A surface that mixes hydrophobic side chains with charges of both signs asks two things of a binder: to cover the nonpolar patches, and to meet the neighboring charges with suitable partners. This site on a DUF433 domain-containing protein from Cyanophyceae posed that problem, with leucines, valines and aromatic rings set among acidic and basic residues, mostly on helices. All structures and binding effects described here were computed, not measured.

The target sequence was: MIQSLIQLHDYFYVLASDDIRIKGTRISIEQILYEYLYNHQSPEEIQKHFTTVTLEQIYATILYYFRNQEQVSDYLENWLTATNQAETEHDQNPPTVVKRLLKLKAEQEAVKVSQECP

The starting design was a 71-residue minibinder: QSYIYRLAKFFLKKVDPDGSKLISVEELKEGVIEMMKSKEPKPMPPDYAALYNLDESQKEEVFKVLEALQQ

Computed backbone of the complex, before any changes:
Amino acid sequence: MIQSLIQLHDYFYVLASDDIRIKGTRISIEQILYEYLYNHQSPEEIQKHFTTVTLEQIYATILYYFRNQEQVSDYLENWLTATNQAETEHDQNPPTVVKRLLKLKAEQEAVKVSQECP
Amino acid sequence: QSYIYRLAKFFLKKVDPDGSKLISVEELKEGVIEMMKSKEPKPMPPDYAALYNLDESQKEEVFKVLEALQQ
Repeated sequence: MIQSLIQLHDYFYVLASDDIRIKGTRISIEQILYEYLYNHQSPEEIQKHFTTVTLEQIYATILYYFRNQEQVSDYLENWLTATNQAETEHDQNPPTVVKRLLKLKAEQEAVKVSQECP
Repeated sequence: QSYIYRLAKFFLKKVDPDGSKLISVEELKEGVIEMMKSKEPKPMPPDYAALYNLDESQKEEVFKVLEALQQ
């Protein structure tokens, strides 16, 4: 006896209109769909990269895209636009860890110059 | 070109863009760990998002690639 059919929506959890994630994971649908649509990775190849995500969840994400192509294409286009802007902004104002490592590099460069004795 | 290799190269491009190798492998590993503990809001570049979402197995693979690239 089939107890109930799982709804496609039950694979996902929505944090915001621009943040749809695979339930039980931190992985968003755009991470999966970017690899599938733009990098032409198979669902099996994608599963190897996102080990917390099941093959079933990957196929559900792909189905979600095809069943809602206009909305998900808009979601992906907005995400790509935002990530291009974010990369420019991150280059001008990088994350704290990147700033710390760049500062460390500059300090090591200064020490190296002051200590060189040919 | 593997997914993990792409992420390791992206990280190095941001912290050591001139390829000086002045940052030790240990400091690079600590940087990756710091990223994994961070909770950055969207939007963000896809390879930054991937670094924030690494699991422990992927972290170890990134560390291996960083070791190889810094030799």

Each trial applied one or more mutations, chosen by a script, to the best binder so far, the incumbent.

In trial 1, M44P lowered predicted affinity sharply. The binder's loop residue M44 had only grazed target W79, T83 and A86, yet the variant could not be placed reliably. Such light contacts hardly explained the loss; proline may have restricted the loop's shape.

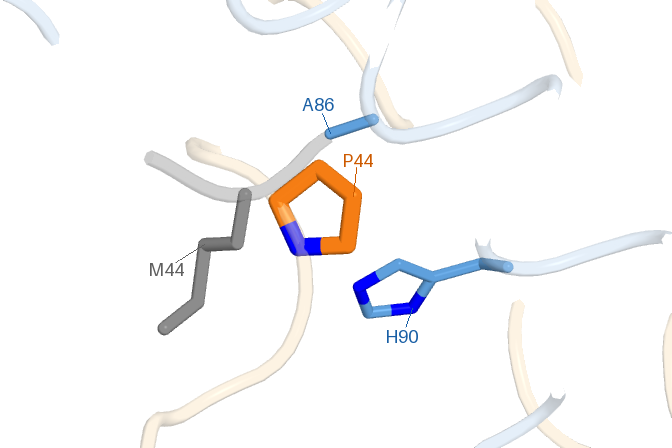
M44P laid onto the earlier pose near target A86 and H90, with the old side chain gray, the new one orange and target residues blue. Only one of the repeated predictions is pictured each time, with dashes for its possible hydrogen bonds; some don't hold up in repeat predictions, and the text doesn't count them.

Trial 2, V15T+P43V, left predicted affinity about level, and the incumbent stayed. In the binder's first helix, threonine lay against target V98 and L101 as the similarly shaped valine had. At loop position 43, valine kept proline's contact with target A82 and added T83, without net benefit for the pair.

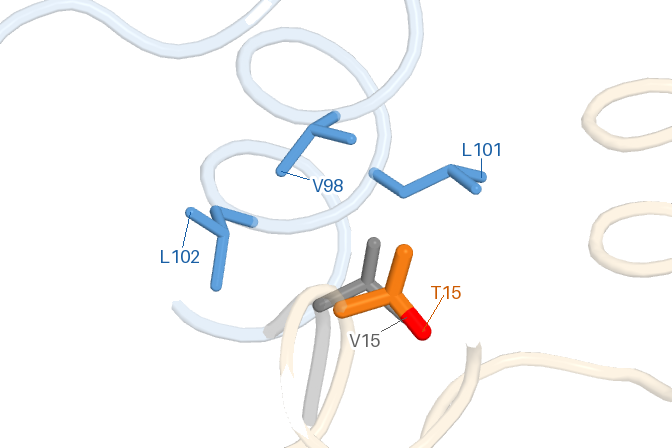
V15T beside target V98, L101 and L102.

Predicted affinity fell steeply with D16K+E34Q in trial 3. The binder's loop residue D16 had rested against target K105, while E34 in its second helix touched target V97 and formed a salt bridge with R100. No dependable binding mode emerged. Both mutations removed negative charge opposite basic residues, a plausible cause, though their shares could not be separated.

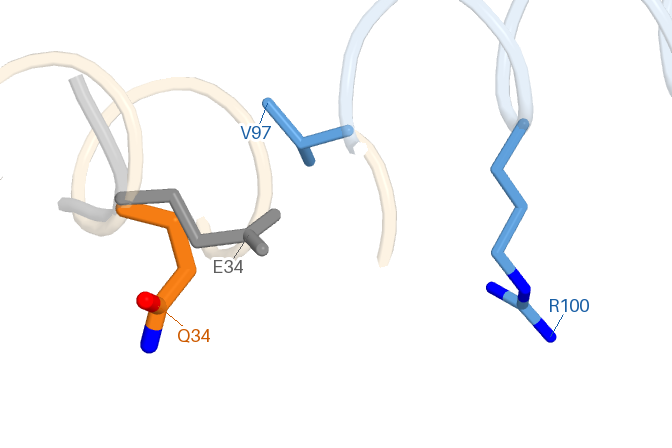
E34Q with target V97 and R100.

D47E, in trial 4, raised predicted affinity and gave a new incumbent. The aspartate in the binder's third helix had no lasting partner, whereas glutamate just reached target Y34. The extra methylene probably supplied that reach, although so faint a contact was only a partial explanation.

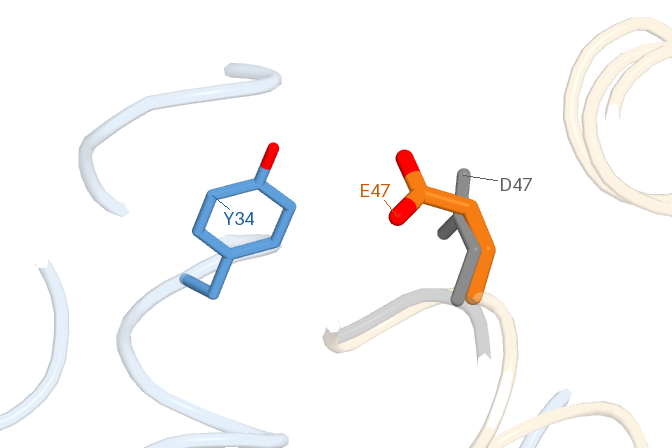
D47E and target Y34.

Trial 5 combined R6N+V15D+E30W, and predicted affinity dropped heavily. In the binder's first helix, R6 had paired with target E35 and V15 had covered target V98 and L101; E30, in its second helix, had brushed target R100. The variant's position was uncertain. A lost salt bridge, a carboxylate on a hydrophobic patch and the bulk of tryptophan could each have contributed.

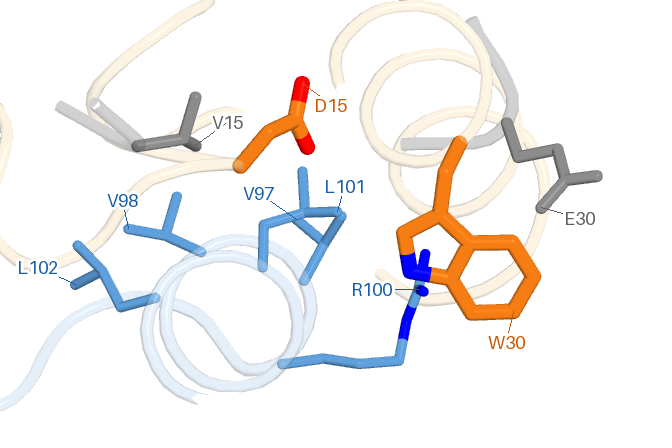
V15D+E30W laid onto the earlier pose, with target V97, V98, R100, L101 and L102.

With I23L+P43L in trial 6, predicted affinity rose, and both loop mutations were kept. Binder L23 retained isoleucine's contacts with target L101 and K105 and added L104, suggesting that leucine's branching fitted this surface better. Binder L43 still met target A82 but lost proline's contact with A86. Elsewhere, binder K13 gained a salt bridge to target E87 and binder E47 a hydrogen bond to target Y34, while binder K42 let go of target S28 and E30. Neither mutation could be credited alone.

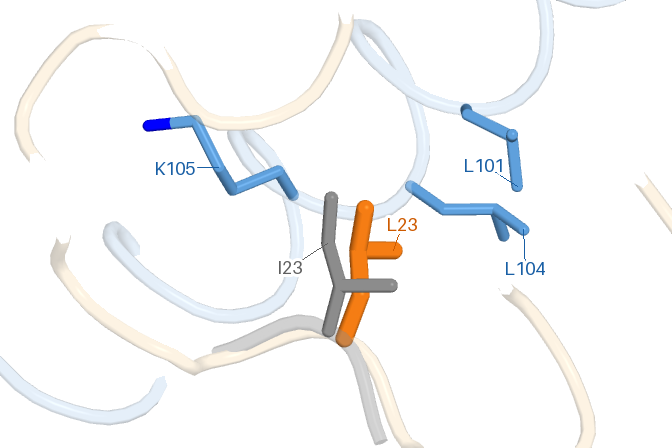
I23L among target L101, L104 and K105.

Y3Q brought a large fall in predicted affinity in trial 7. The tyrosine, in the binder's first helix, had lain against target E35 and H49. Glutamine still touched H49 and hydrogen-bonded to E35, but this apparently could not replace a broad aromatic face. The recently gained links from binder K13 and E47 also disappeared, while binder K42 engaged target D19 and E30.

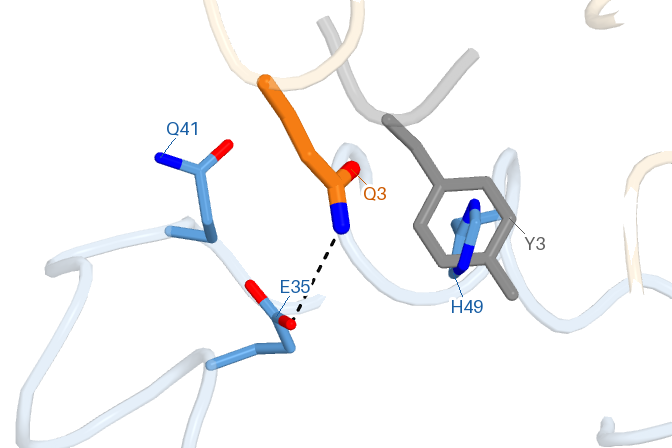
Y3Q with target E35, Q41 and H49.

Trial 8, F10A+E27Q+S38L, increased predicted affinity and became the incumbent. In the binder's first helix, alanine gave up phenylalanine's slight contact with target E87. In its second, Q27 only skimmed target L101, L104 and Q108, where glutamate had sat against L104. Binder loop residue L38 lightly reached target P95 and V97, whereas serine had no regular partner. Binder M44 also settled against target H90, but binder F11, P17 and Y48 lost packing against target L101, L102 and P95, respectively. These mixed changes did not explain the gain.

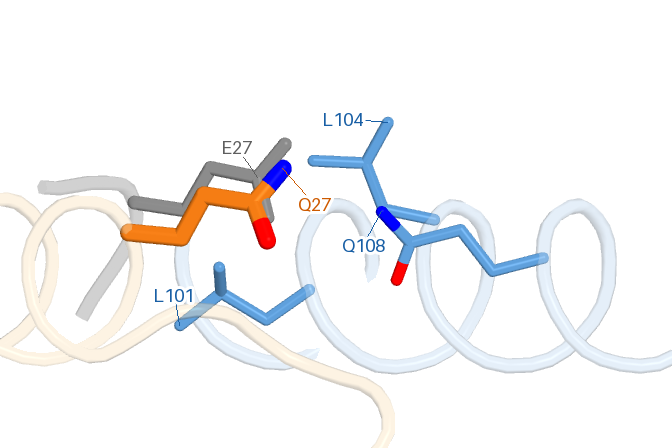
E27Q near target L101, L104 and Q108.

In trial 9, Y3Q+I4T+V15I sent predicted affinity far below the incumbent's. All lay in the binder's first helix, where Y3 had contacted target E35 and H49, I4 had grazed target H49, and V15 had met target V98 and L101. No reliable complex was obtained. Y3Q had already been costly alone, so little could be concluded about its companions.

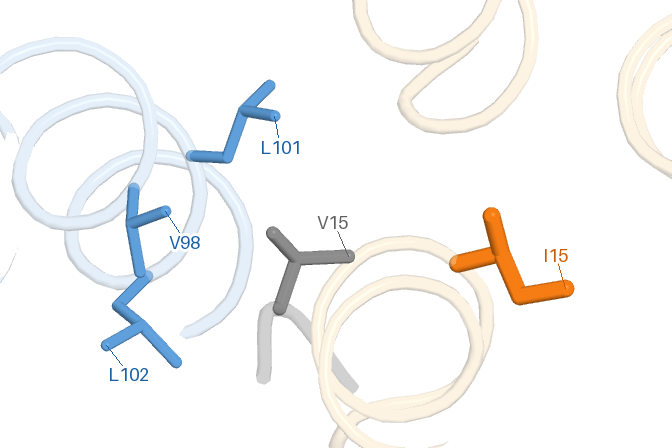
V15I laid onto the earlier pose beside target V98, L101 and L102.

Predicted affinity fell with P45Y in trial 10. Tyrosine kept this binder loop's contact with target E87 and added a hydrogen bond to target Y34, so the contacts alone did not account for the decline. Proline's rigidity may have been worth more than the new bond.

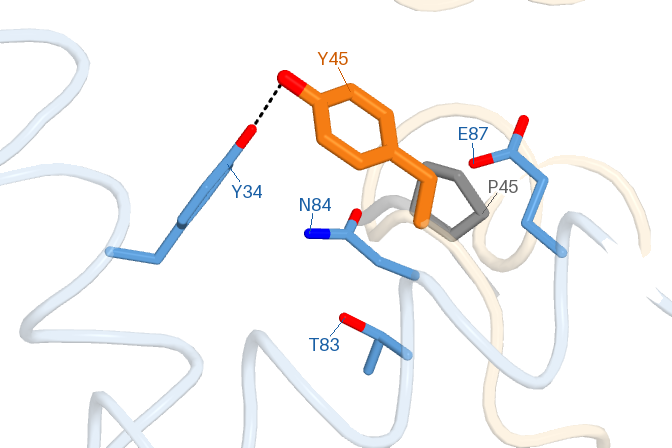
P45Y with target Y34, T83, N84 and E87.

Trial 11, L23I+L43P, cut predicted affinity severely. Restoring the starting residues removed the contact between binder position 23 and target L104, while position 43 stayed on target A82. Binder Q27 now lay against target L104, and binder K42 formed salt bridges with target D19 and E30, evidently without compensating. The reversal supported the value of the two leucines as a pair.

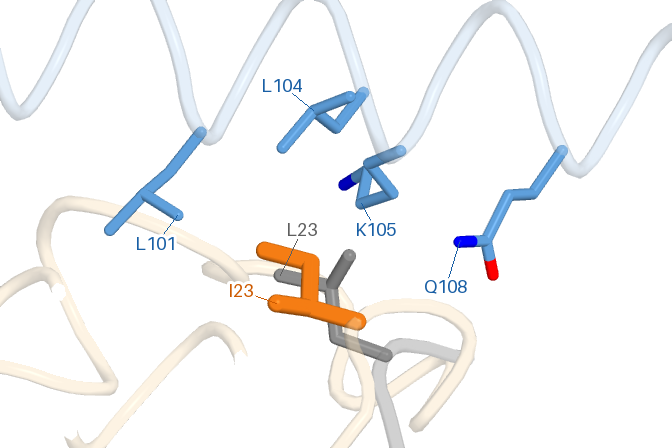
L23I beside target L101, L104, K105 and Q108.

R6D, in trial 12, caused a steep drop in predicted affinity. The arginine in the binder's first helix had formed a salt bridge with target E35 and leaned on N39. Aspartate offered a shorter side chain with the same charge as E35, which may be why no convincing arrangement was found.

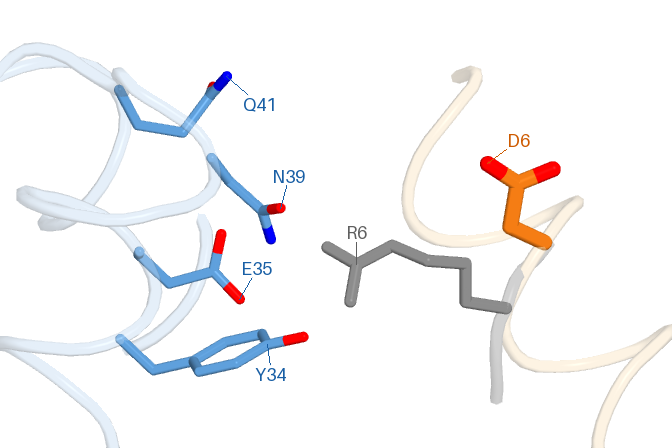
R6D with target Y34, E35, N39 and Q41.

Under D16W+D18R+M44S in trial 13, predicted affinity plunged. Among these binder loop residues, D16 had touched target K105, D18 had formed a salt bridge with that lysine despite nearby target E109, and M44 had covered target H90. The variant could not be positioned with confidence. Losing the acids beside K105, adding bulk there or shortening the methionine were all possible causes.

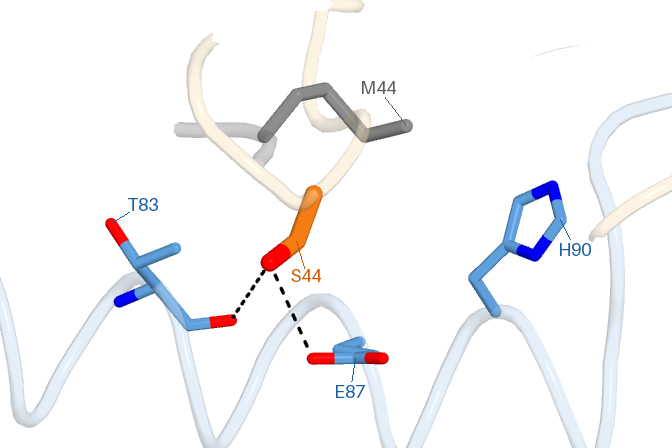
M44S near target T83, E87 and H90.

Trial 14 introduced Y3D+R6L+D16E, and predicted affinity was far lower. The binder's Y3 had met target E35 and H49, its R6 target E35 and N39, and its D16 target K105; the new contacts could not be established. Trading the ring for an acid while removing the arginine probably left a poor match for target E35.

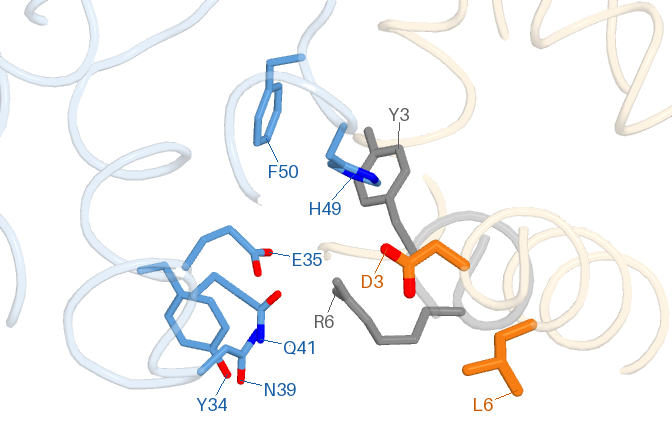
Y3D+R6L with target Y34, E35, N39, Q41, H49 and F50.

D16E alone, in trial 15, made little difference to predicted affinity and was not adopted. Glutamate rested against target K105 as aspartate had, and binder D18 gained packing against the same lysine. The loop's tolerance of a longer acid pointed to the first-helix mutations as the likelier source of the preceding loss.

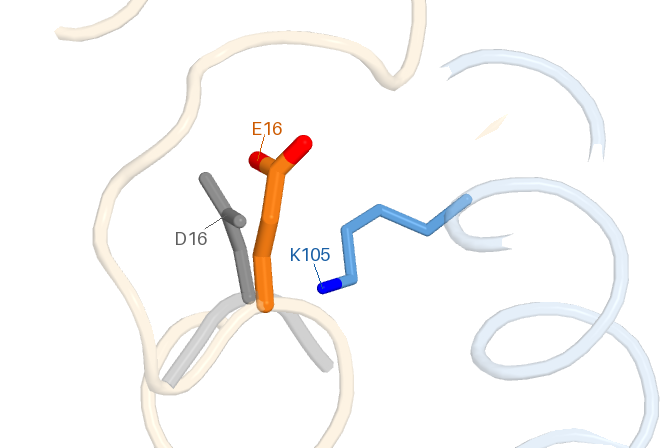
D16E and target K105.

In trial 16, Y3D+G31P+L38I greatly reduced predicted affinity. Binder Y3 had lain on target E35 and H49, binder G31 had faintly touched target V97 and L101, and binder loop residue L38 had skimmed target P95 and V97. No trustworthy placement resulted. An acid near target E35 and a proline at position 31, within the binder's second helix, were both plausible liabilities, but neither was isolated.

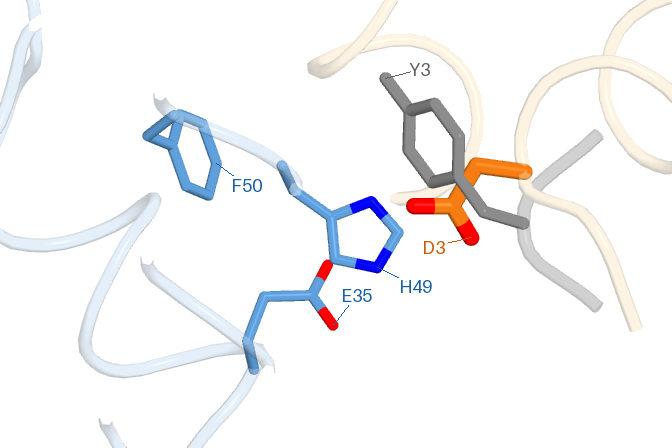
Y3D beside target E35, H49 and F50.

The best design was the incumbent from trial 8, carrying F10A+I23L+E27Q+S38L+P43L+D47E. Its predicted affinity was far above that of the start, and its interface was modelled with confidence.

Its sequence was: QSYIYRLAKAFLKKVDPDGSKLLSVEQLKEGVIEMMKLKEPKLMPPEYAALYNLDESQKEEVFKVLEALQQ

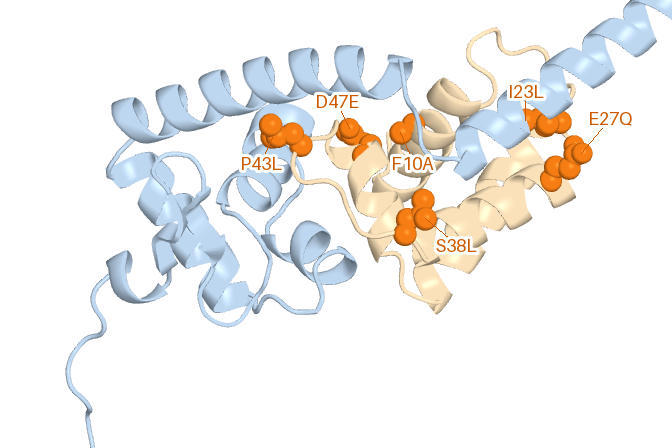
The whole final complex, with the target pale blue, the binder pale orange and side chains that differ from the start as orange spheres.

The predictions favored a binder with an aromatic ring at position 3 against target E35 and H49, and a long positive side chain at position 6 to pair with E35. Along the target's V98, L101 and L104, they accepted a compact residue at binder position 15 and preferred leucine at 23, together with leucine at 43 against target A82. Glutamate at binder position 47 suited target Y34 better than aspartate did. The best design also kept binder K13 and K14 opposite the target's E87 and D91 patch, and acids at binder positions 16, 18 and 34 opposite target K105 and R100, although none of these charges was removed on its own. The predictions disfavored reversing the charge at binder position 6, introducing proline at 44 or exchanging it for tyrosine at 45, and combinations that put an acid at 3 or 15. An added hydrogen bond or salt bridge did not by itself ensure higher predicted affinity.